# Varying a nanobody against a DUF2524 family protein

The nanobody covered a helical surface of a DUF2524 family protein from Bacillaceae, where leucines lay among histidines, glutamines and charged side chains. All structures and binding effects described here were computed by a predictive model, not measured in a laboratory.

Target sequence: MATRDSMERLITEIKEKIDTAKKELDETNRNGYDVDYDYTNAQTDLEQAEAEIEQMKLSANHQQREQLHRLHLQVSQVLNDMYLDEVDLNEYS

Starting nanobody: QLQLVETGGGLVKPGGSLRLSCVVSGFSVSNQSMAWVRQAPGKELEWVSDIFSKNGLIYYADSVKGRFTISTDNAKNTLYLQMSSLKPEDTAVYYCARINTYDFSGFDHWGQGTQVTVSS

Co-folded model of the target and the binder:
């Protein structure tokens, strides 16, 4: 129904935000630490995407929840890597 | 140098319990998505469970849901799989693995595996 097509569109949009954030993170790593407006915007987009994924899970069927879980892992991991890149991170192991 | 070392496998009767451990060095388990995968004889790899402990995200395959529990001890940099109500079909080599952050369909580091055998 319309919900399935909306779900796939939202997932595609979030994947694009993930790709953008990965590129910003990669650019920062290649050039040393250089956090600019584009980096911060990509990070904010992923923070919003995380909230959107939680909302999407409320209406998702079983198959869609598995897709959303894997997307959520990606968003959360990239956000954590961006946070670690910005801050001196001592081991918490 | 990254290392993942699994322990805790063994022979157990149906209905029994085991706890698998994966001691990690070279990176922090709290900062990575980590998984348990298993391979039964003659079968393809099965993604059993995963965790990203920083955000509390956990997944279980339907075949183990309600019987297995994944967790981390960040102070010991160790990943666990608590297995209960074990069945013969749980017999496999169990691997600790780190999920590749760039494609999430694969793993970039693996342990050597630990054998779990469930037999009467």
């Amino acid at each position: 129904m319309a919900t399935r097509d909306s779900m796939e569109r939202l997932i595609t949009e979030i994947k694009e935000k993930i790709d953008t954030a990965k590129k910003e993170l990669d650019e920062t790593n290649r050039n040393g630490y250089d956090v600019d407006y584009d980096y911060t915007n990509a990070q904010t987009d992923l923070e919003q995407a995380e909230a959107e994924i939680e909302q999407m899970k409320l209406s998702a069927n079983h198959q869609q929840r598995e897709q959303l879980h894997r997307l959520h892992l990606q968003v959360s991991q990239v956000l954590n890597d961006m946070y670690l890149d910005e801050v001196d991170l001592n081991e918490y192991s | 140098q990254l290392q993942l070392v699994e322990t805790g496998g063994g022979l157990v009767k149906p209905g029994g319990s085991l706890r698998l451990s994966c001691v990690v060095s070279g990176f922090s388990v709290s900062n990575q998505s980590m998984a348990w995968v298993r391979q039964a004889p003659g079968k393809e790899l099965e993604w059993v469970s995963d965790i990203f402990s920083k955000n509390g995200l956990i997944y279980y395959a339907d075949s183990v849901k309600g019987r297995f529990t994944i967790s981390t001890d960040n102070a010991k940099n160790t990943l666990y799989l608590q297995m209960s109500s074990l069945k013969p079909e749980d017999t496999a080599v169990y691997y600790c693995a780190r999920i590749n952050t760039y494609d999430f369909s694969g793993f970039d580091h693996w342990g050597q595996g630990t054998q779990v055998t469930v037999s009467s």

Numbering runs sequentially along each chain, not by an antibody scheme. Every mutation was in the binder, and each variant was compared with the reference, the best design up to that point. Mutations were carried forward only where stated.

## L57I and D103R

Binder L57, in CDR2, rested against target H72 and L73, while D103, in CDR3, grazed target Q74. The double variant was predicted to be a far weaker binder. It could not be placed reliably on the target, so neither mutation could be singled out.

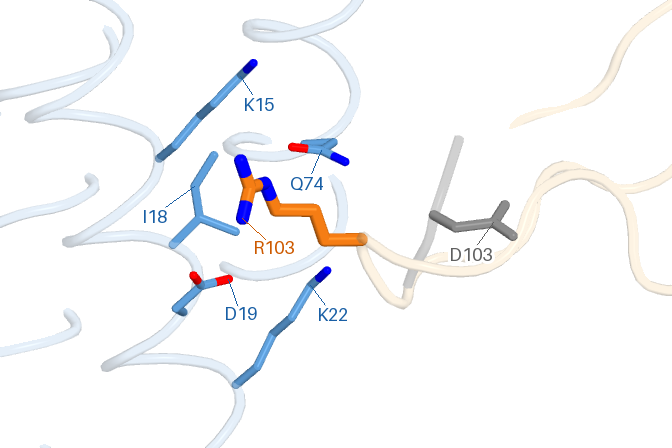
D103R laid onto the reference pose, with the old side chain gray, the new orange, and target residues including K22 and Q74 blue. Each close-up shows one of several predicted models, with close polar atoms joined by dashes; the text counts only contacts that most of the models share.

## Q32T and L57Q

Binder Q32, in CDR1, brushed target Q77, and L57 lay against target H72 and L73. With both mutations in place, predicted binding was far worse. No dependable pose emerged. A polar glutamine may have suited the leucine's niche poorly, but Q32T could also have contributed.

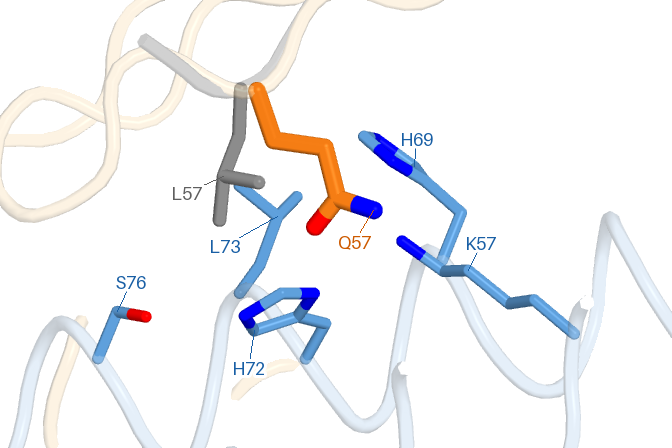
L57Q laid onto the reference pose, near target H69, H72 and L73.

## F52T and D103T

Binder F52, in CDR2, covered target S76, Q77 and N80, while D103 skimmed target Q74. When both threonines were introduced, modelled binding declined steeply. The pose was uncertain. Losing the broad aromatic ring was a plausible cause, although this pair did not isolate it.

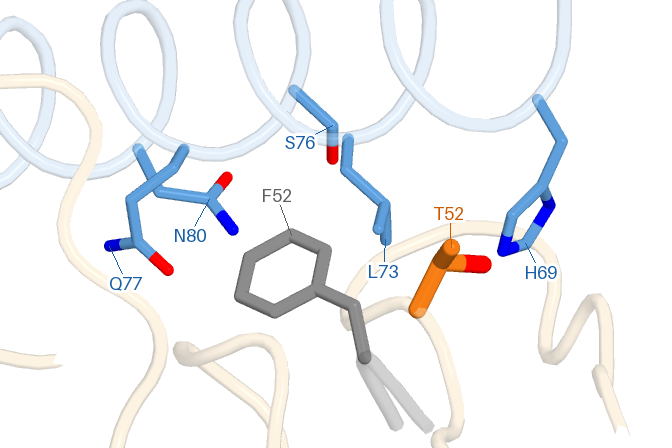
F52T near target S76, Q77 and N80.

## T101V

Binder T101, in CDR3, leaned on target Q77. Changing it to valine was computed to stabilize binding, and the variant became the reference.

V101 met target Q74 as well as Q77 and made a backbone hydrogen bond with Q74. Binder Y102 gained contact with target V78 and a hydrogen bond to target D81. Exchanging a hydroxyl for a methyl preserved the branched shape and probably let the loop settle closer.

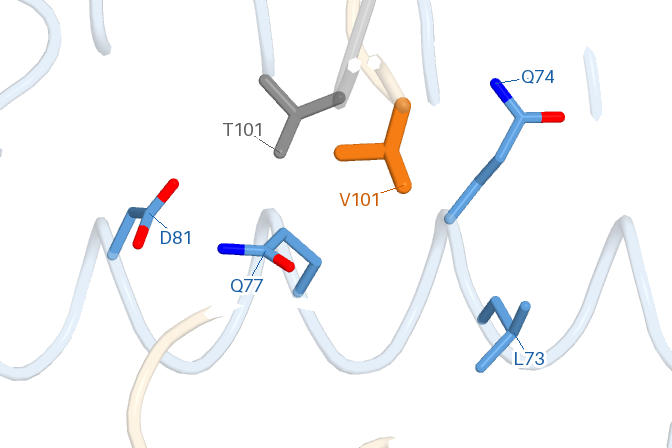
T101V beside target L73, Q74 and Q77.

## S33A

Binder S33, in CDR1, hydrogen-bonded to target Q77 through both backbone and side chain. For the S33A variant, predicted affinity rose, and the mutation joined T101V in the reference. Only the backbone bond remained. The serine's own bond may not have repaid the cost of stripping water from its hydroxyl.

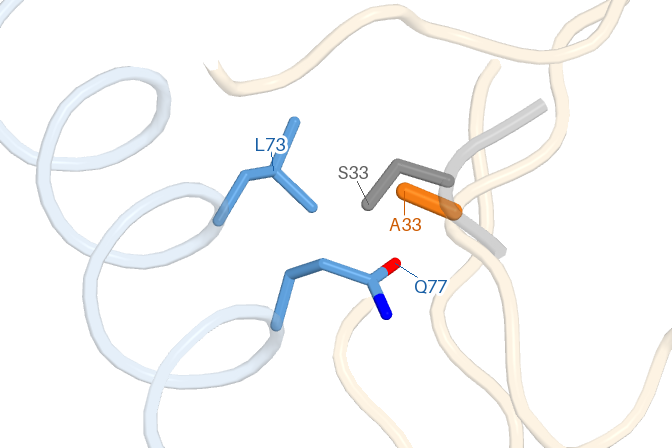
S33A beside target L73 and Q77.

## Y59N and Y102W

Binder Y59, in CDR2, lay against target E66 and H69 and hydrogen-bonded to E66. Binder Y102 touched target K22 and V78 and bonded to D81. The variant was predicted to be a weaker binder.

N59 kept the hydrogen bond but lost the packing against target E66, while W102 retained only target K22. A poorer fit at either position could have been responsible.

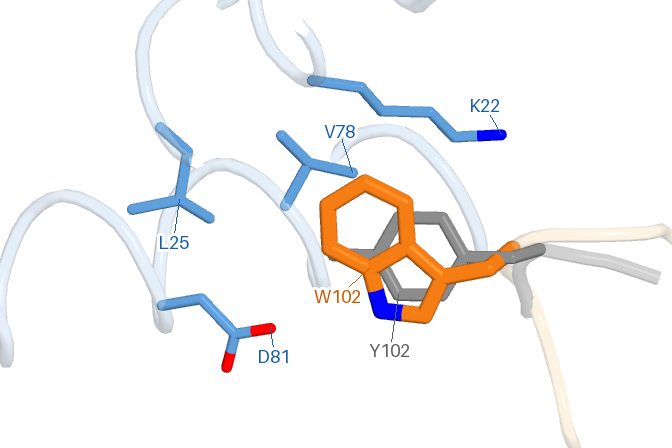
Y102W near target K22, V78 and D81.

## D50E

Binder D50, in CDR2, sat against target H69 and hydrogen-bonded to it. With glutamate in place, the nanobody was expected to bind far worse.

E50 exchanged target H69 for a salt bridge with R70 and contact with L73, while binder N31 lost its side-chain bond to target N80 and contact with L84. The extra methylene apparently disturbed the interface more than a salt bridge could offset.

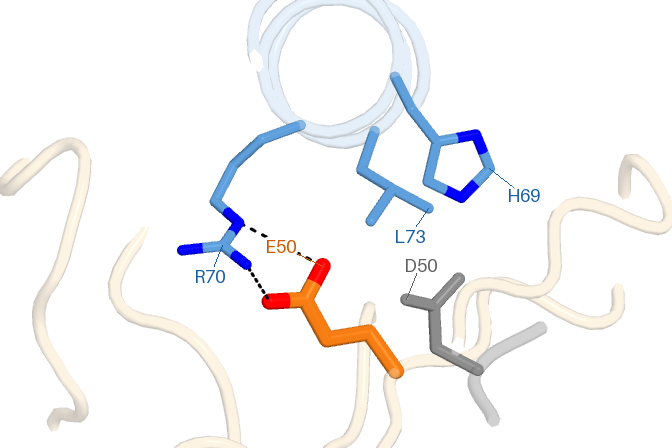
D50E among target H69, R70 and L73.

## Y59V and V101I

Binder Y59 engaged target E66 and H69, and V101 nestled against target L73, Q74 and Q77. When both were replaced, predicted binding declined sharply. No trustworthy pose remained to show whether the lost ring, crowding by isoleucine or both were to blame.

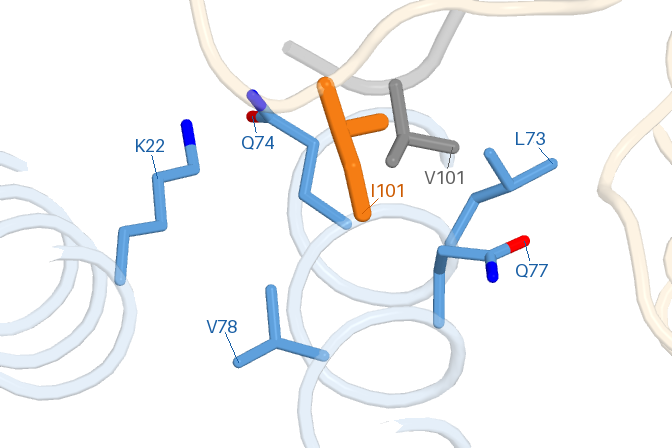
V101I near target L73, Q74 and Q77.

## Y102R

Binder Y102 contacted target K22, V78 and D81. Arginine here was computed to destabilize binding. It only grazed target K22 and Q74, and binder V101 lost its packing against Q74. A flexible, positive side chain was probably a poor substitute for a ring beside lysine and valine.

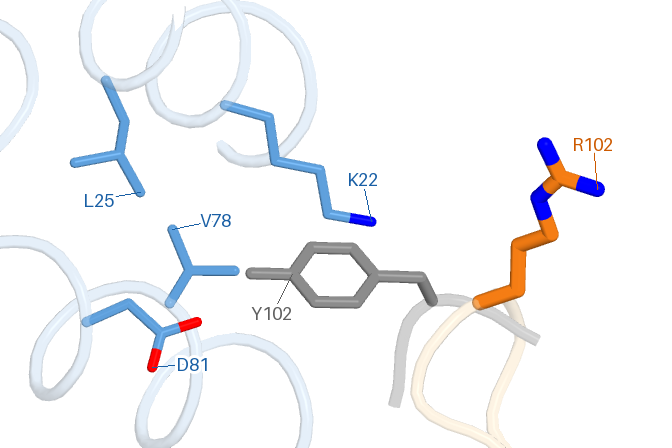
Y102R near target K22, V78 and D81.

## H109Y

Binder H109, in CDR3, had no persistent contact with the target. For the H109Y variant, predicted affinity stayed about level, and the reference was retained. Tyrosine made no lasting contact either, consistent with a position outside the interface.

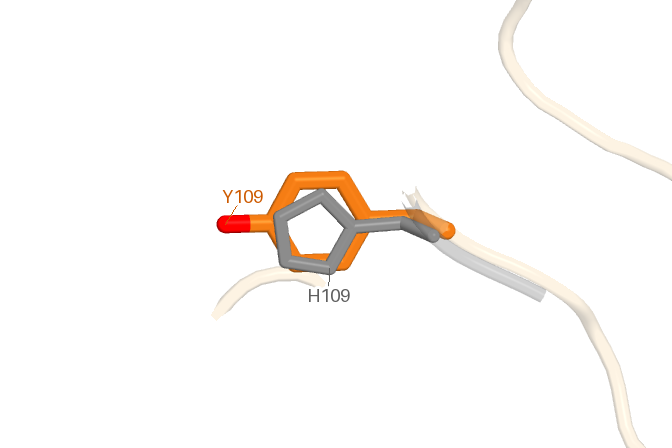
H109Y, with no target residue close enough to be drawn.

## F104M

Binder F104, in CDR3, rested on target Q74. The methionine variant was predicted to be about as effective a binder and was not adopted. M104 only brushed Q74 of the target, suggesting that the ring's closer contact added little.

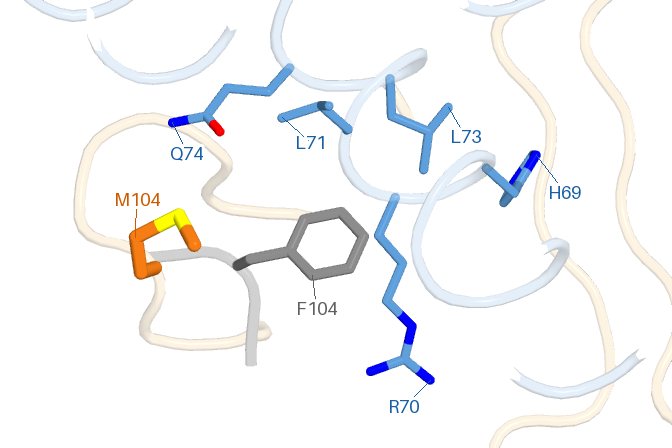
F104M near target R70, L73 and Q74.

## F52Y and I99L

Binder F52 spanned target S76, Q77 and N80, while I99, in CDR3, lightly touched target L73. With both mutations in place, modelled binding was far worse.

Y52 traded target N80 for L73, which binder A33 also reached and L99 still grazed. Binder N31 lost its hold on target Q77, N80 and L84. Either the added hydroxyl or the altered branching may have displaced CDR1.

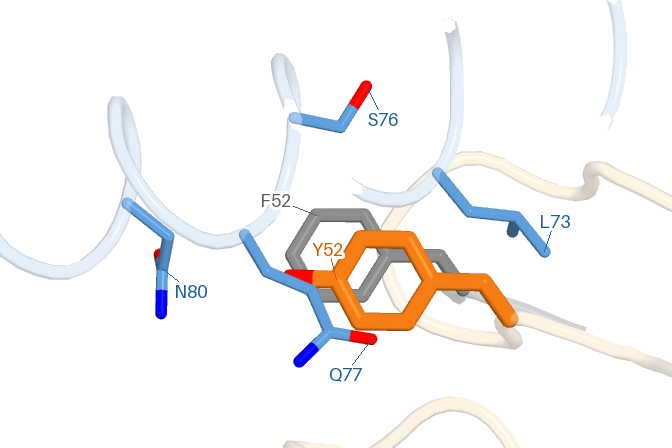
F52Y beside target L73, S76, Q77 and N80.

## L57I

In this reference, binder L57 fitted against target H69, H72 and L73. When isoleucine alone was introduced, predicted binding declined. I57 kept target H72 and L73 but lost H69. Because these side chains are isomers, shape probably mattered beyond hydrophobicity.

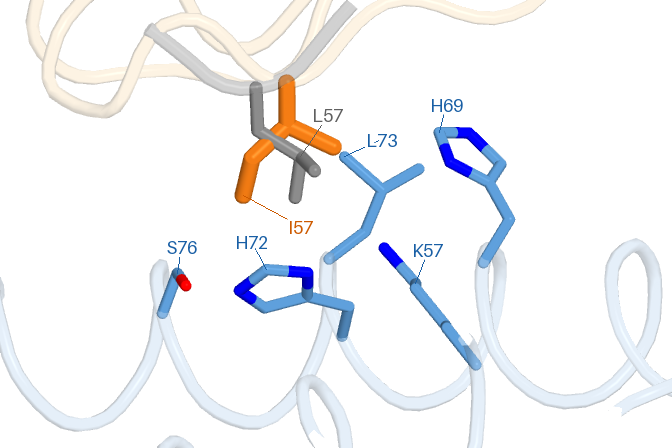
L57I beside target H69, H72 and L73.

## F52Q and I58T

Binder F52 covered target S76, Q77 and N80, and I58, also in CDR2, skimmed target H69. The pair was computed to be strongly destabilizing for binding.

Q52 touched target L73 and hydrogen-bonded to S76 and Q77, while T58 remained peripheral. However, hydrogen bonds from binder N31 to target N80 and binder N55 to target E50 disappeared. The new polar contacts seemingly could not replace the ring, though I58T may have contributed.

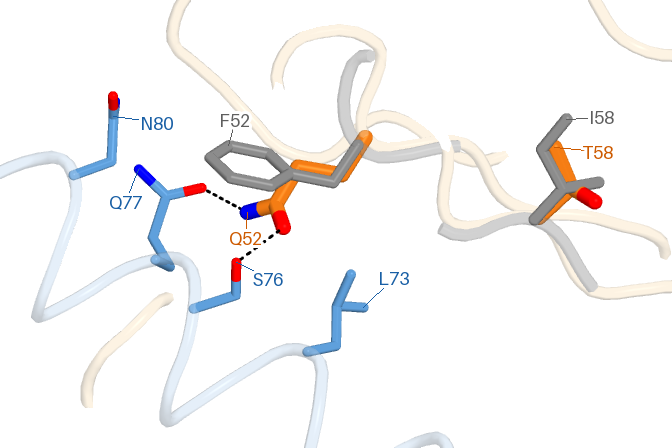
The F52Q, I58T variant near target S76, Q77 and N80.

## Y59R

Binder Y59 lay along target E66 and H69, hydrogen-bonding to the glutamate. For the arginine variant, predicted affinity fell.

R59 kept both neighbours and formed a salt bridge with target E66, but packing was lost between binder D50 and target H69, and between binder K54 and target N80. Tyrosine may have supported the surrounding loop better.

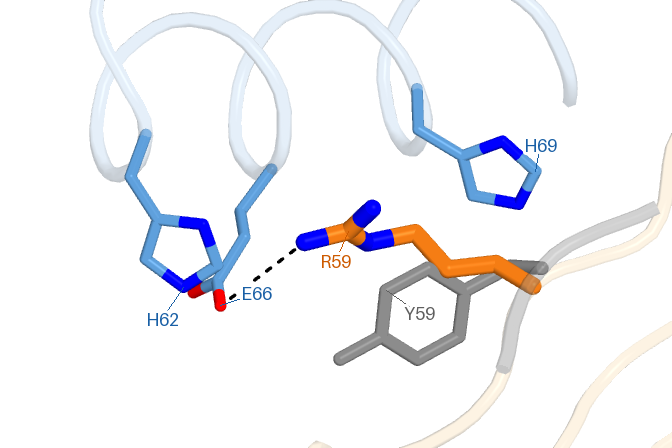
Y59R near target H62, E66 and H69.

## D50Y

Binder D50 held target H69 through packing and a hydrogen bond. The tyrosine variant was predicted to be a far weaker binder. Y50 met target L73 instead, and binder Y59 lost its bond to target E66. As with glutamate, a larger side chain seemed unable to reproduce aspartate's fit.

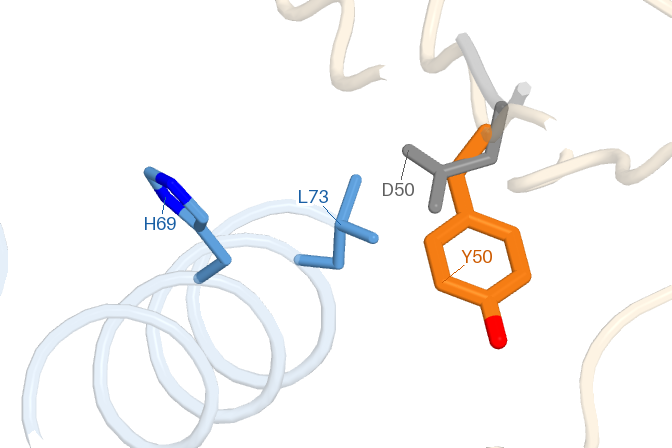
D50Y beside target H69 and L73.

## I99T

Binder I99 made only glancing contact with target L73. With threonine in place, the nanobody was expected to bind far worse.

T99 had no sustained target contact, and binder V101 lost its backbone bond with target Q74. New contacts from binder D50 to target R70 and binder F104 to target I18 did not compensate. Isoleucine may have braced CDR3 from within.

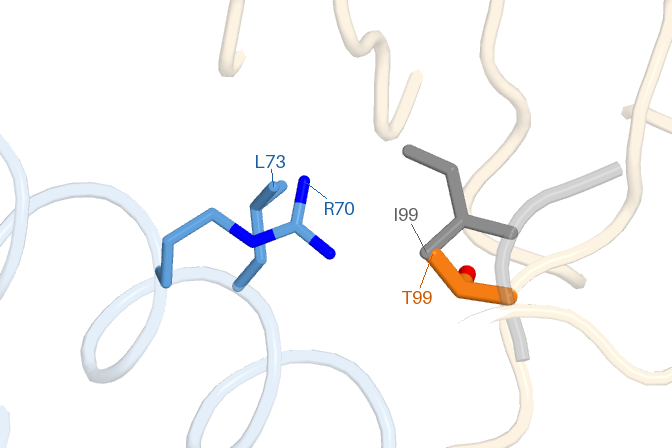
I99T near target R70 and L73.

## I58T and Y102F

Binder I58 grazed target H69, while Y102 lay against target K22 and V78 and hydrogen-bonded to D81. When both mutations were introduced, predicted binding improved, and this variant became the reference.

F102 gave up the hydrogen bond but reached target I18 and Q74 alongside K22 and V78. T58 still only grazed target H69. Removing the hydroxyl plausibly let the ring settle into a more hydrophobic spot, although neither mutation was tested alone.

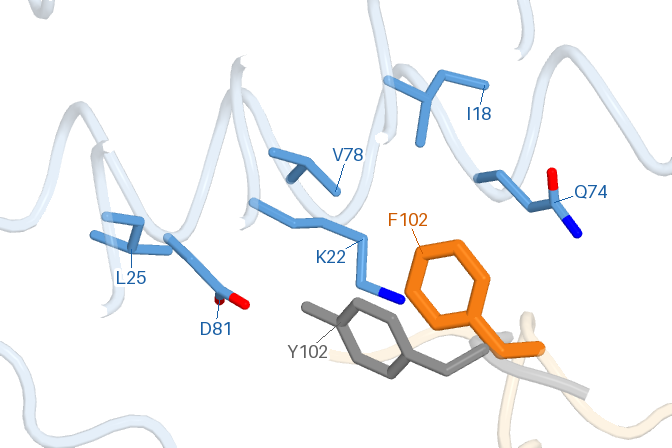
Y102F among target I18, K22, Q74 and V78.

## F52T

Binder F52 still lay across target S76, Q77 and N80. Threonine alone was computed to destabilize binding severely. T52 scarcely reached target L73 and S76, although binder N31 gained a backbone bond with target N80. The small side chain probably left the ring's space unfilled.

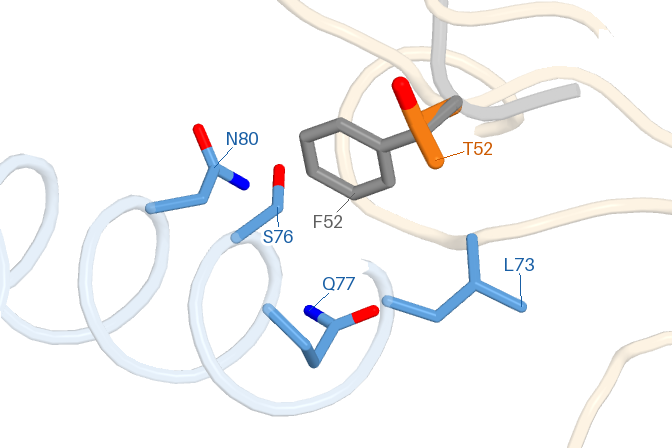
F52T near target L73, S76, Q77 and N80.

## The design with S33A, I58T, T101V and Y102F

The best design carried these four mutations. It was predicted to bind far better than the start, with moderate confidence in the modelled interface.

Final nanobody: QLQLVETGGGLVKPGGSLRLSCVVSGFSVSNQAMAWVRQAPGKELEWVSDIFSKNGLTYYADSVKGRFTISTDNAKNTLYLQMSSLKPEDTAVYYCARINVFDFSGFDHWGQGTQVTVSS

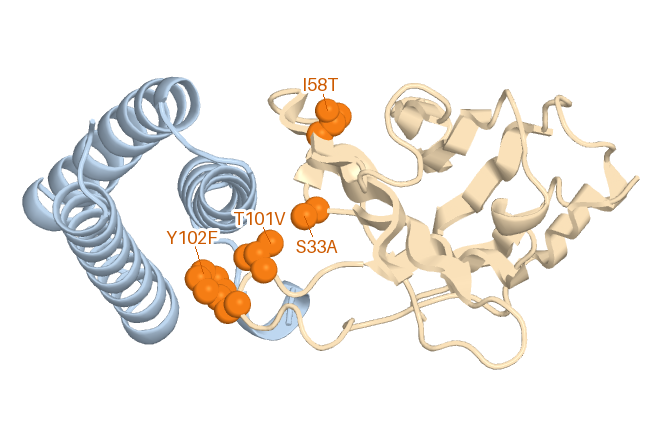
The final complex, with the target pale blue, the binder pale orange and the mutated side chains as orange spheres.

## What this target wants from a binder

The predictions favored a close fit along the target helix from E66 to L84. In the binder's CDR2, that meant a short aspartate at 50 for target H69, phenylalanine at 52 across target S76, Q77 and N80, leucine at 57 against target H69, H72 and L73, and tyrosine at 59 beside target E66. Binder N31 and N55 supplied further hydrogen bonds.

They also favored nonpolar side chains over their hydroxyl-bearing counterparts: alanine at binder position 33, valine at 101 and, together with T58, phenylalanine at 102 near target I18 and V78. Isoleucine was preferred at 99 despite its scant contact, whereas 104 and 109 tolerated the replacements tried.

The predictions argued against enlarging binder D50, shrinking F52, rebranching L57, making I99 polar or putting arginine at 59 or 102. A new salt bridge or hydrogen bond did not improve modelled binding when established contacts were lost elsewhere.